Reading an antibody interface on a phosphatase-like domain, one design at a time

The target is the dual specificity phosphatase catalytic domain-containing protein from Symmachiella.

Target sequence: MREVIPGWLWIANTRAANDISSVLSEGVTAVIDLAIEEPVIVYPRDIIYCRLPLIDGEGNSPKLINMAIDLAATCLTDRTRLLIRCSAGMSRSPMIAAAAMARVRKIPLEEALTEVAKGAPHDISPGIWMEVEQALQLRTSLK

Starting binder, an antibody Fv, with each chain numbered sequentially: VH: QVQLKQSDAELVKPGASVKISCKASGYFFPSTVFHWVKQKPEQGLDWIGYIDPYNGFTKYNEKFKDKVTLTADKSSSTASMHLNSLTSEDSAVYFCKRGDSRTAYWGQGTTLTVSS VL: DILMTQSHKFMSTSVGDRVSITCKASQDVYKSLAWYQQKPGRSPKVLIYSASSRATGVPDRFTGSGSGTDFTLTISNVQSEDLTDYFCQQSDDGLATFGVGTKLELK

Co-folded model of the target and the binder:
């Protein structure tokens, strides 16, 4: 698993997320599971575990995307040690992490993605990119 | 459609340097990293490294780190590999590849011949 | 460093047969494993991604299986165009580490 914000935010693929002892040894207390295609992970009962399953591509509800962003942003604001995971750790989890960081730090999404993707490979599907941008615009309009 | 078009075959002398380019089209260029792969005749695929065209970050296979420099230019959607101090051991076909296994797309390859 | 081992450099088969090509990772890569086909003078083409997912346009006779360290590409009803090279590649660490390849040839 990879630190995105040292001590506060990690991204993982399925293999790393299933290495529960390593996840716990980093001090993670909350996990957002975006991997629609993967089985749920059984963490200790005191770990906040929330499954918000996203398709790596088109077809996601804006509400579900915004729930994932909102939960991630709340964790960052409240200083909860958060792991965001998807299947490969290269598309959905970087995008949700970037969107949450952009909201919390009040910076453009592209700048936040630069920070999130720093030092690691990414392969962001155009569909998830477009739907995250659209979800953020819709949320702004509704407020 | 995604396309990766690589530069033409090169014939160079030992000790020279060369630049092999890979021009991308049909997708948002910064959305994924670019991998570079070496293949000698009748041999396997040897991973060289990747570049993140969004932030310029590079990662190299240890055995290529002193031979290769990777760059990317967002304005032209082009990733480039610079090889220095060429020897006959550098004669190979070089591929660019975008993305991981799900989205893997390969350039057509660039043949480099180092001949005295 | 993760090493990918394809134990058979060459495998002999006949048209119509079923053949299985194996690949072993030196450590757990879960399902971050791809299979590529490469014909002479061509770039590699993805057949299978995520260990078992068939890429678009790939015939049903190609099947990927395995997880963790041991992976198999199975070709049922081998066709003459299938007599070429096959490579596995892992990406669990974000790198692109390849096996040495297996050449499938006519018995």
């Amino acid at each position: 698993m990879r630190e995105v914000i040292p001590g506060w935010l990690w991204i993982a693929n399925t293999r790393a997320a299933n290495d529960i002892s390593s996840v716990l040894s980093e001090g993670v207390t909350a996990v957002i599971d975006l991997a629609i295609e993967e089985p749920v992970i059984v963490y200790p009962r005191d770990i906040i575990y929330c499954r918000l399953p996203l398709i790596d591509g088109e077809g996601n509800s804006p509400k579900l995307i915004n729930m994932a962003i909102d939960l991630a942003a709340t964790c960052l604001t409240d200083r909860t040690r958060l792991l965001i995971r998807c299947s490969a750790g290269m598309s959905r989890s970087p995008m949700i992490a970037a969107a949450a960081m952009a909201r919390v730090r009040k910076i453009p999404l592209e700048e936040a993605l630069t920070e999130v993707a720093k030092g690691a490979p990414h392969d962001i599907s155009p569909g998830i990119w477009m739907e995250v941008e659209q979800a953020l615009q819709l949320r702004t309009s509704l407020k | 459609q995604v396309q990766l078009k690589q530069s033409d075959a090169e014939l160079v002398k030992p000790g020279a340097s060369v630049k092999i380019s890979c021009k991308a089209s049909g997708y948002f260029f910064p959305s994924t990293v670019f991998h570079w792969v070496k293949q000698k005749p009748e041999q396997g695929l040897d991973w060289i490294g990747y570049i993140d065209p969004y932030n310029g970050f590079t990662k190299y296979n240890e055995k290529f780190k002193d031979k290769v420099t990777l760059t990317a230019d967002k304005s032209s959607s082009t990733a480039s590999m610079h090889l220095n101090s060429l020897t006959s051991e550098d004669s190979a076909v070089y591929f660019c590849k975008r993305g991981d296994s799900r989205t893997a797309y390969w350039g057509q390859g660039t043949t480099l011949t180092v001949s005295s | 460093d993760i090493l990918m081992t394809q134990s058979h450099k060459f495998m002999s088969t006949s048209v119509g047969d079923r053949v299985s090509i194996t690949c072993k990772a030196s450590q757990d890569v879960y399902k971050s494993l791809a299979w590529y086909q490469q014909k002479p003078g061509r770039s590699p083409k993805v057949l299978i991604y995520s260990a078992s997912s068939r890429a678009t346009g790939v015939p049903d006779r190609f099947t990927g299986s395995g997880s963790g360290t041991d992976f198999t590409l199975t070709i049922s009803n081998v066709q003459s165009e299938d007599l070429t090279d096959y490579f596995c590649q892992q990406s669990d660490d974000g790198l692109a580490t390849f096996g040495v390849g297996t050449k499938l040839e006519l018995k």

Every structure and every effect on binding described here is computed from models, and none has been tested by experiment.

Would VH N55K, VH D100E and VL D28E, made together, strengthen how the binder grips the target? No, the model predicts a much weaker grip, so the starting binder remains the best design so far. In that binder, N55 in CDR-H2 rests against target T114. D100 in CDR-H3 lies against target M90 and D123 and makes a backbone H-bond to D123. D28 in CDR-L1 lies against target R15 and bonds to it through its backbone. The edited binder has no reliably modeled placement, so its new contacts can't be read. All three new side chains are longer, and crowding is one possible reason, though the edits can't be separated.

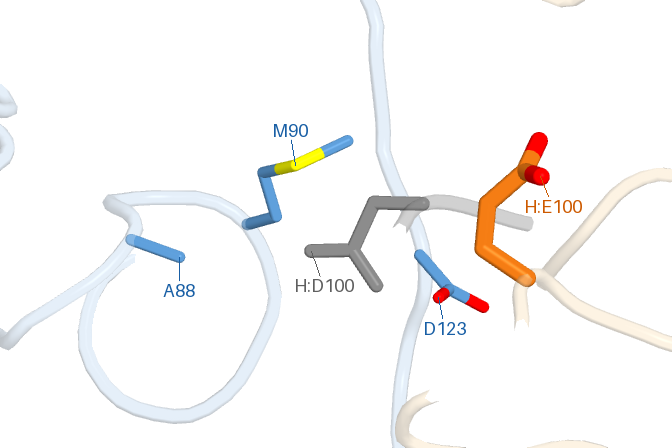
VH D100E near target residues A88, M90 and D123, with the old side chain in gray, the new one in orange and the target in blue. Throughout, dashed lines are the polar contacts of just the one model drawn; the description keeps to bonds found in a majority of the models.

After VH S31V, T32G and F57S, how well does this binder bind? Probably far less well than before, so these edits are not kept. S31 and T32 sit in CDR-H1. S31 pairs backbone to backbone with target I124, while T32 uses its side chain to H-bond with D123 and with the backbone of H122. F57, in CDR-H2, covers target G119. The model gives no trustworthy position for the new side chains. Glycine has no side chain to bond with and serine is much smaller than phenylalanine, so lost contact is a reasonable inference, but no single edit can be blamed.

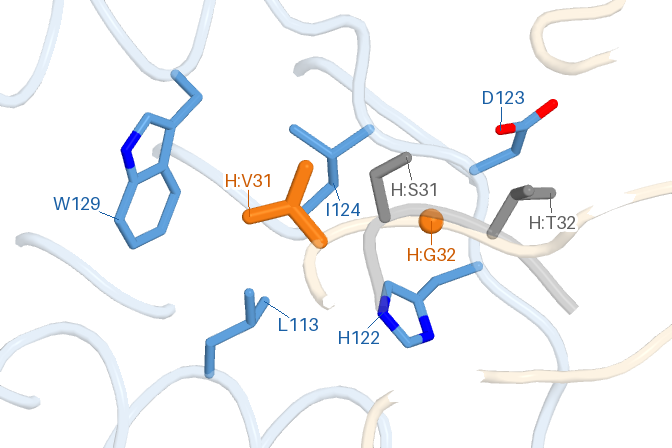
VH S31V and T32G near target residues L113, H122, D123, I124 and W129.

Claim: the variant with VH V33L, F34M and A104D and the best design so far bind the target about equally. True or false? True, they are predicted to be about equal, and the starting binder stays in place. V33 in CDR-H1 rests against target P121 and shares a backbone-to-backbone H-bond with H122. L33 instead lies against H122 and D123, with its backbone bonded to D123. Positions 34 and 104 have no lasting target contact before or after. The whole binder shifts a little: Y27 and T32 now meet P126, while Y54 leaves E110 and D100 leaves M90. The gains and losses may simply cancel.

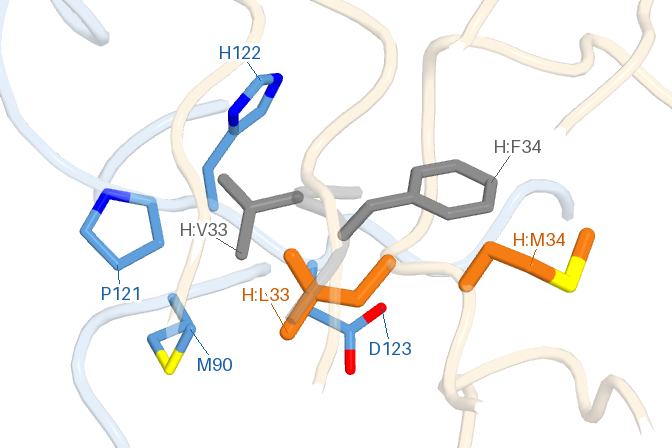
VH V33L and F34M near target residues M90, P121, H122 and D123.

Does the set VH F28R, VH S31G and VL G94N confer improved recognition of the target? No, recognition is predicted to worsen greatly, and the set is dropped. F28 in CDR-H1 presses its ring on target W129. Its neighbor S31 holds the backbone of I124 with its own backbone, and VL G94 in CDR-L3 makes only slight contact with M90 and P121. No dependable placement is modeled after the edits. Arginine gives up an aromatic surface beside a tryptophan for a charged chain, which may contribute, but the design doesn't isolate it.

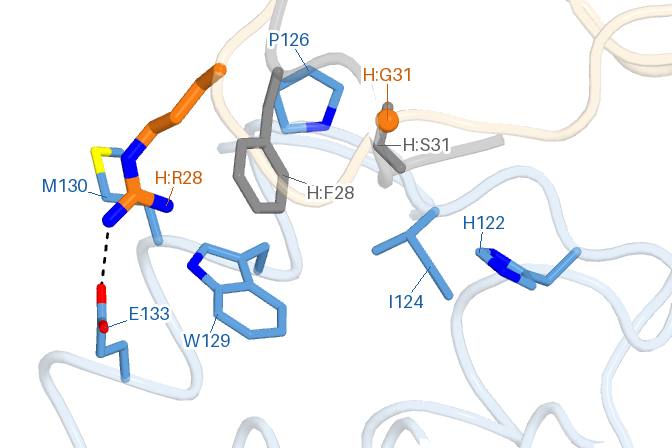
VH S31G and F28R near target residues H122, I124, P126, W129, M130 and E133.

Could VH T32S, VH Y54P and VL D92N cost the binder some of its grip on the target? Yes, the grip is predicted to loosen, so the starting binder is still the one to beat. S32 keeps both side-chain H-bonds, to D123 and to the backbone of H122, but no longer rests against D123. P54 in CDR-H2 still touches T114 but loses E110. The largest change is in CDR-L3, where D92 has a salt bridge with target R15 and H-bonds to N13, and N92 keeps only slight contact with R15. Asparagine carries no charge, so losing the attraction to R15 is a likely contributor. New contacts from F28 to E110 and L113 don't make up the difference.

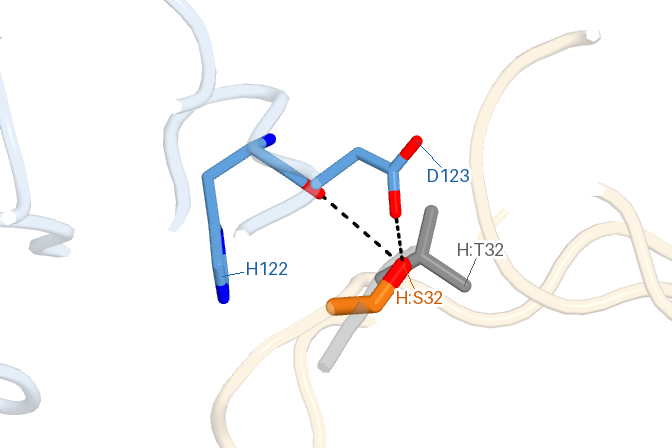
VH T32S near target residues H122 and D123.

Would VH S31H, VH F57Y and VL D92L strengthen how the binder grips the target? Yes, binding is predicted to be stronger, and this variant becomes the best design so far. H31 keeps the backbone pairing with I124 and adds side-chain H-bonds to target E110 and H122, while resting on L113, H122, I124 and W129. Y57 still covers G119 and now reaches A120 and P121. L92 gives up the salt bridge and the bonds to N13, yet stays against R15. The binder also shifts, bringing F29 onto I124, P126 and W129. Histidine's larger, polar ring plausibly helps by reaching partners that serine can't, although the three edits arrive together.

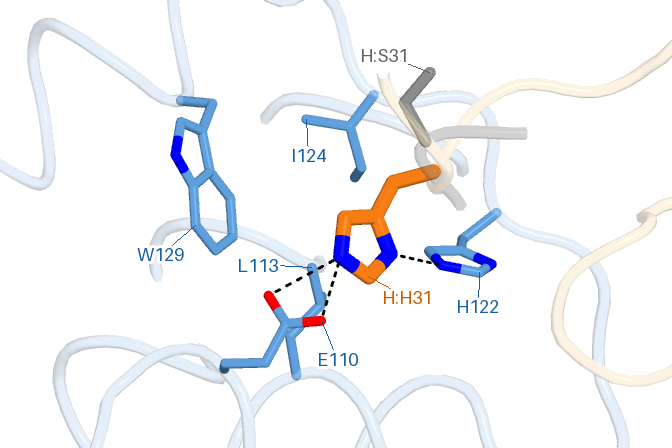
VH S31H near target residues E110, L113, H122, I124 and W129.

After VH V33L and VL K31R, how well does this binder bind? Probably better than before, so both edits are carried forward. In the shifted binder, V33 already bonds through its backbone to target D123 and rests against it. L33 keeps both contacts and adds H122. In CDR-L1, R31 keeps the backbone H-bond to E38 that K31 had, and its side chain gains one to the backbone of E37. Arginine has more H-bonding groups than lysine, which may help beside these acidic residues. The design doesn't show which edit matters more.

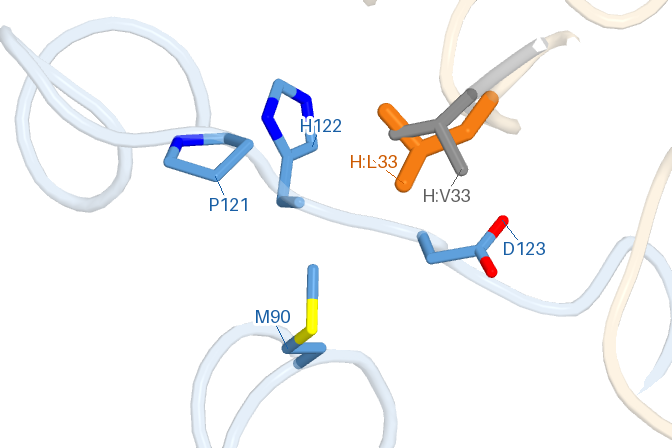
VH V33L near target residues M90, P121, H122 and D123.

Claim: the variant with VH R102Q and VL Q27K and the best design so far bind the target about equally. True or false? True, about equally by prediction, and the edits are not adopted. R102 in CDR-H3 H-bonds to the backbone of target D56, while Q102 makes only slight contact with I55 through E58. Q27 in CDR-L1 H-bonds to R15, and K27 only brushes it. Elsewhere, Y54 gains an H-bond to E110 and VL L92 and D93 gain contact with N13 and R15. These gains may offset the two lost bonds.

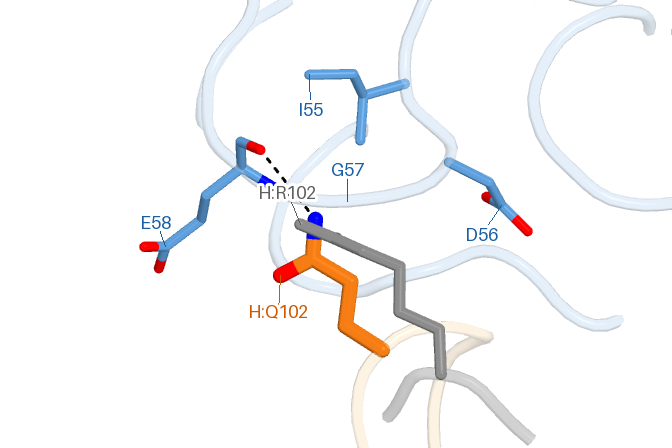
VH R102Q near target residues I55, D56, G57 and E58.

Does the set VH P53S, VH T103Y and VL L95Q confer improved recognition of the target? Yes, recognition is predicted to improve, and this variant becomes the best design so far. Positions 53 and 95 have no lasting target contact before or after. T103 in CDR-H3 has none either, but Y103 forms an H-bond with target E58. Tyrosine's longer side chain, with its hydroxyl, probably spans a gap that threonine leaves open. That makes T103Y the likeliest contributor, though it wasn't tried alone.

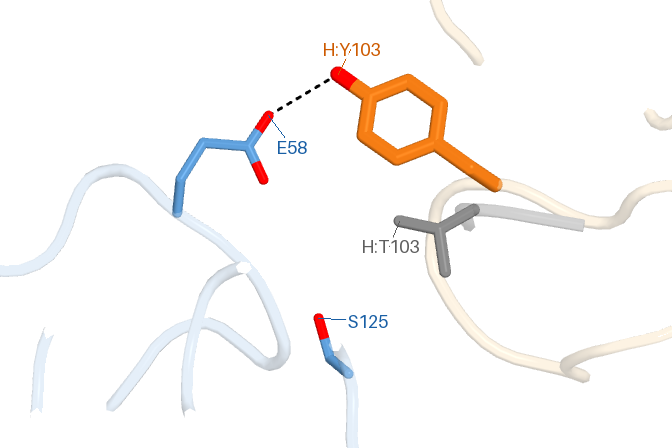
VH T103Y near target residues E58 and S125.

Could VH F29Y, T32R and Y50N cost the binder some of its grip on the target? Yes, the grip is predicted to loosen greatly, and the edits are discarded. Y29 stays on P126 and W129 but trades I124 for M130. R32, like T32 in this binder, makes only slight contact. Y50 in CDR-H2 rests against target P121, whereas N50 hardly meets it. H31, though unedited, loses its H-bonds to E110 and H122. Asparagine lacks the aromatic face that tyrosine offers a proline, a plausible part of the loss.

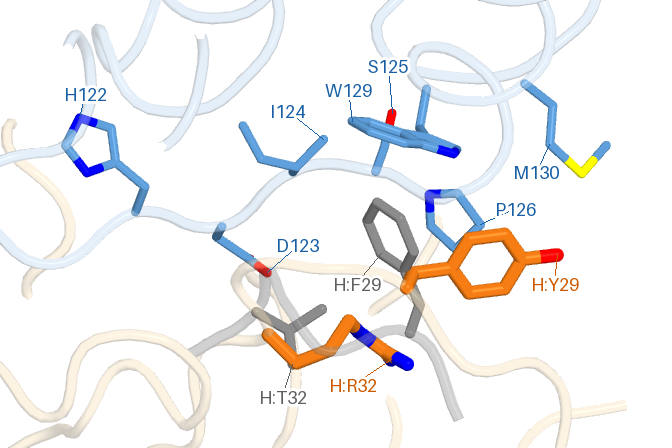
VH F29Y and T32R near target residues H122, D123, I124, S125, P126, W129 and M130.

Would VL S32G and S91R strengthen how the binder grips the target? No, binding is predicted to stay roughly where it was, so the best design so far is unchanged. S32 in CDR-L1 H-bonds to target S87. G32, with no side chain, loses that bond and only skims E38. At position 91 in CDR-L3, serine and arginine alike make slight contact with A88. VH Y103 gains contact with E58. The S87 bond may therefore be worth little, or its loss may be balanced elsewhere.

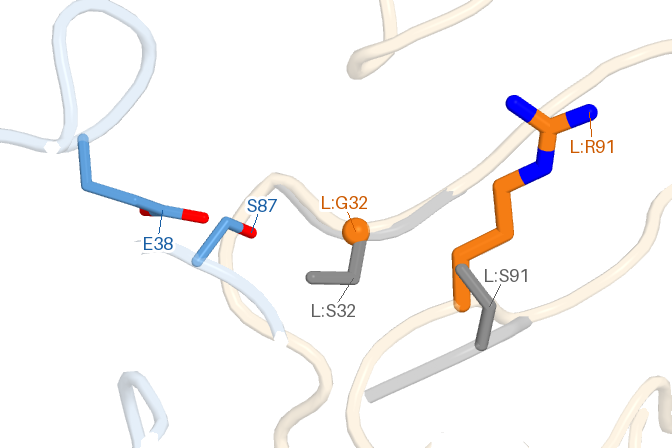
VL S32G and S91R near target residues E38 and S87.

After VH L33Y and Y57W, how well does this binder bind? Probably far less well than before, and neither edit is kept. L33 now rests against target M90 and D123 and bonds to D123 through its backbone. Y57 spreads over G119, A120 and P121. With both side chains enlarged, the model finds no placement it can trust. Crowding is a fair inference, but which residue causes it is unknown.

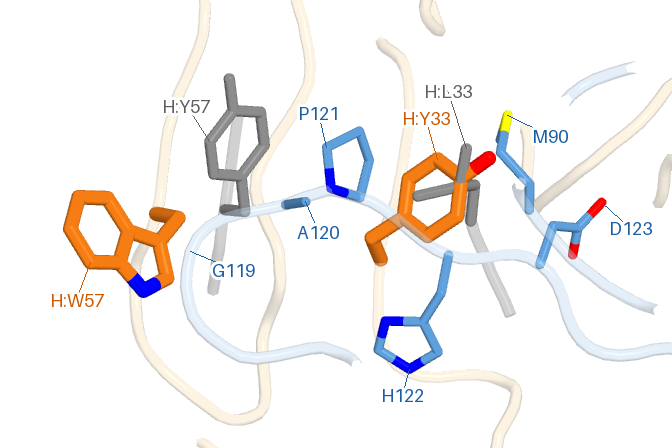
VH L33Y and Y57W near target residues M90, G119, A120, P121, H122 and D123.

Claim: the variant with VH H31Y, D52E and Y57T and the best design so far bind the target about equally. True or false? False, the variant is predicted to bind worse, so it is set aside. Y31 keeps the backbone pairing with I124 and gains an H-bond to T114, but it loses those to E110 and H122. D52 in CDR-H2 H-bonds to H122, both side chain and backbone. E52 merely rests against H122 and P121. T57 keeps P121 alone. These lost bonds and the smaller surface at 57 together fit the result.

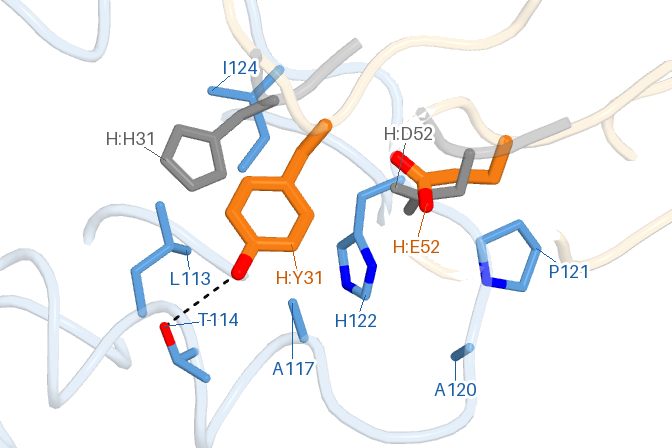
VH H31Y and D52E near target residues L113, T114, A117, A120, P121, H122 and I124.

Does the pair VH L33K and D52A confer improved recognition of the target? No, recognition is predicted to worsen greatly, and the pair is rejected. K33 still rests against D123, but contact with M90 and the backbone H-bond to D123 are gone. A52 has no lasting contact where D52 held H122. Y54 turns from T114 to the backbone of H122, which doesn't rescue the design. Alanine can't form the side-chain bonds that aspartate did, which probably accounts for part of the loss.

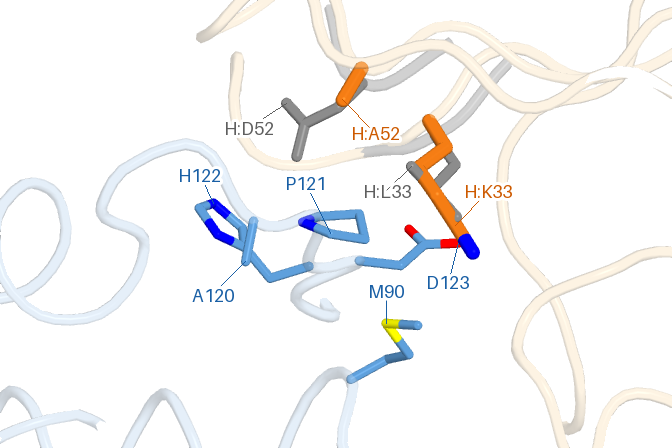
VH L33K and D52A near target residues M90, A120, P121, H122 and D123.

Could VH N55Q and VL Y30N cost the binder some of its grip on the target? Yes, the grip is predicted to loosen greatly, and the best design so far stands. Q55 keeps the side-chain H-bonds to the backbones of A117 and A120 and even adds contact with A117, so its own contacts don't explain the drop. VL Y30 in CDR-L1 covers T14, R15 and N18, and N30 exchanges all of that for one H-bond to E38. H31 also loses its bonds to E110 and H122. The lost aromatic surface at VL 30 may matter, but the pair can't be split.

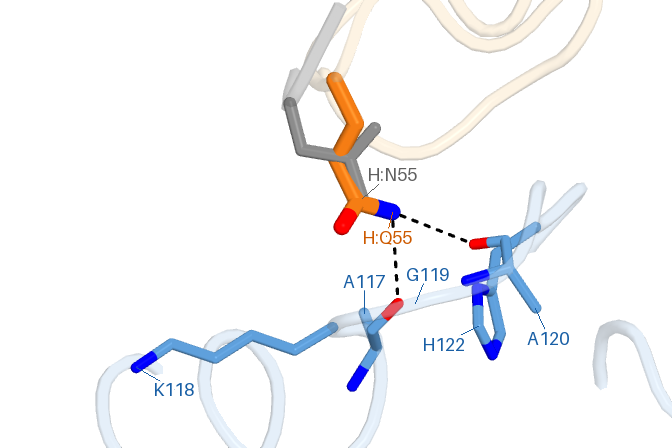
VH N55Q near target residues A117, K118, G119, A120 and H122.

Would VH F29R, VH Y57F and VL S91G strengthen how the binder grips the target? No, a weaker grip is predicted, and the edits are not carried forward. R29 gains a salt bridge with target E110 and stays on W129, but leaves I124 and P126. F57 keeps all of Y57's contacts, and position 91 had little to lose. H31 again loses its bonds to E110 and H122. The new salt bridge apparently doesn't repay the lost aromatic surface and the disturbed histidine.

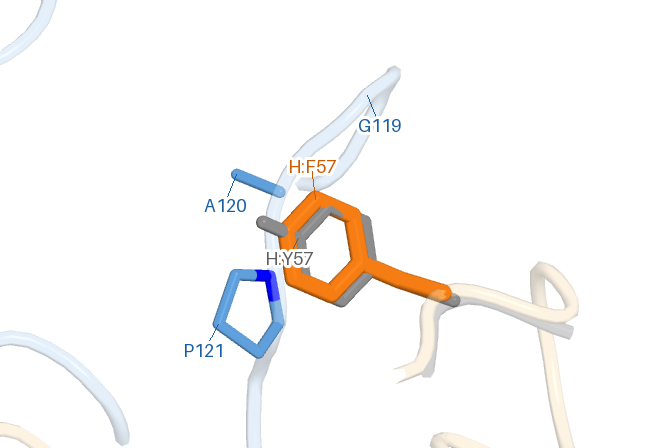
VH Y57F near target residues G119, A120 and P121.

After VH H31F, VH Y50W and VL L92R, how well does this binder bind? Probably far less well than before, so the best design so far keeps its place. F31 retains the backbone pairing with I124 and contact with L113, but has no H-bond to E110 or H122. W50 still rests against P121. L92 lies on target R15 and bonds to N13 through its backbone, whereas R92 brings a second positive charge close to R15. That repulsion is a likely contributor, alongside the lost histidine bonds.

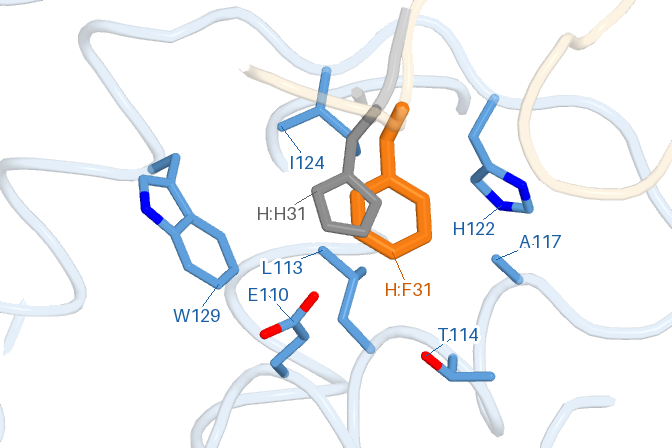
VH H31F near target residues E110, L113, T114, A117, H122, I124 and W129.

The overall best is the variant that introduced VH T103Y. Relative to the starting binder it carries VH S31H, V33L, P53S, F57Y and T103Y, and VL K31R, D92L and L95Q. It is predicted to bind far better than the start.

Final binder: VH: QVQLKQSDAELVKPGASVKISCKASGYFFPHTLFHWVKQKPEQGLDWIGYIDSYNGYTKYNEKFKDKVTLTADKSSSTASMHLNSLTSEDSAVYFCKRGDSRYAYWGQGTTLTVSS VL: DILMTQSHKFMSTSVGDRVSITCKASQDVYRSLAWYQQKPGRSPKVLIYSASSRATGVPDRFTGSGSGTDFTLTISNVQSEDLTDYFCQQSLDGQATFGVGTKLELK

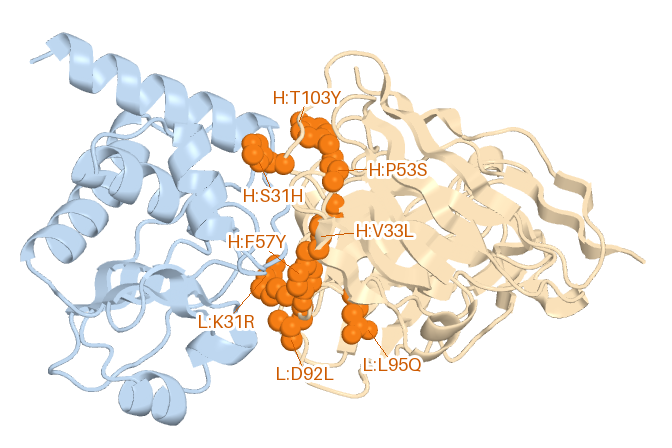
The whole final complex, with the target in pale blue, the binder in pale orange and the side chains that differ from the start as orange spheres.

What does this target want from a binder? Every design combines edits, so these lessons describe what the predictions favor rather than proven effects of single residues.

In CDR-H1, they favor histidine at VH 31, where it can H-bond to target E110 and H122; valine, glycine, tyrosine and phenylalanine all appear in weaker designs. Leucine suits VH 33, beside M90 and D123, while tyrosine and lysine there accompany large losses. Phenylalanine at VH 29 suits the patch formed by I124, P126 and W129.

In CDR-H2, tyrosine at VH 50 and 57 covers P121 and its neighbors. Smaller residues at 57 fare worse, and so does the design with tryptophan. Phenylalanine at 57 preserves the contacts, so the weaker design containing it doesn't condemn it. Aspartate at VH 52 is favored for bonding to H122. Asparagine at VH 55 is the safer choice, though the contacts don't show why glutamine should fail.

In CDR-H3, tyrosine at VH 103 can reach E58, while VH 102 seems to tolerate glutamine as well as arginine.

On VL, an aromatic residue at 30 and arginine at 31 suit the surface running from T14 and R15 to E37 and E38. At VL 92, leucine resting on R15 is favored, and another positive charge there is best avoided. More broadly, the predictions warn against giving up the bonds to H122 and E110, stripping aromatic surface from P121 or W129, and forcing bulk into positions that are already well filled.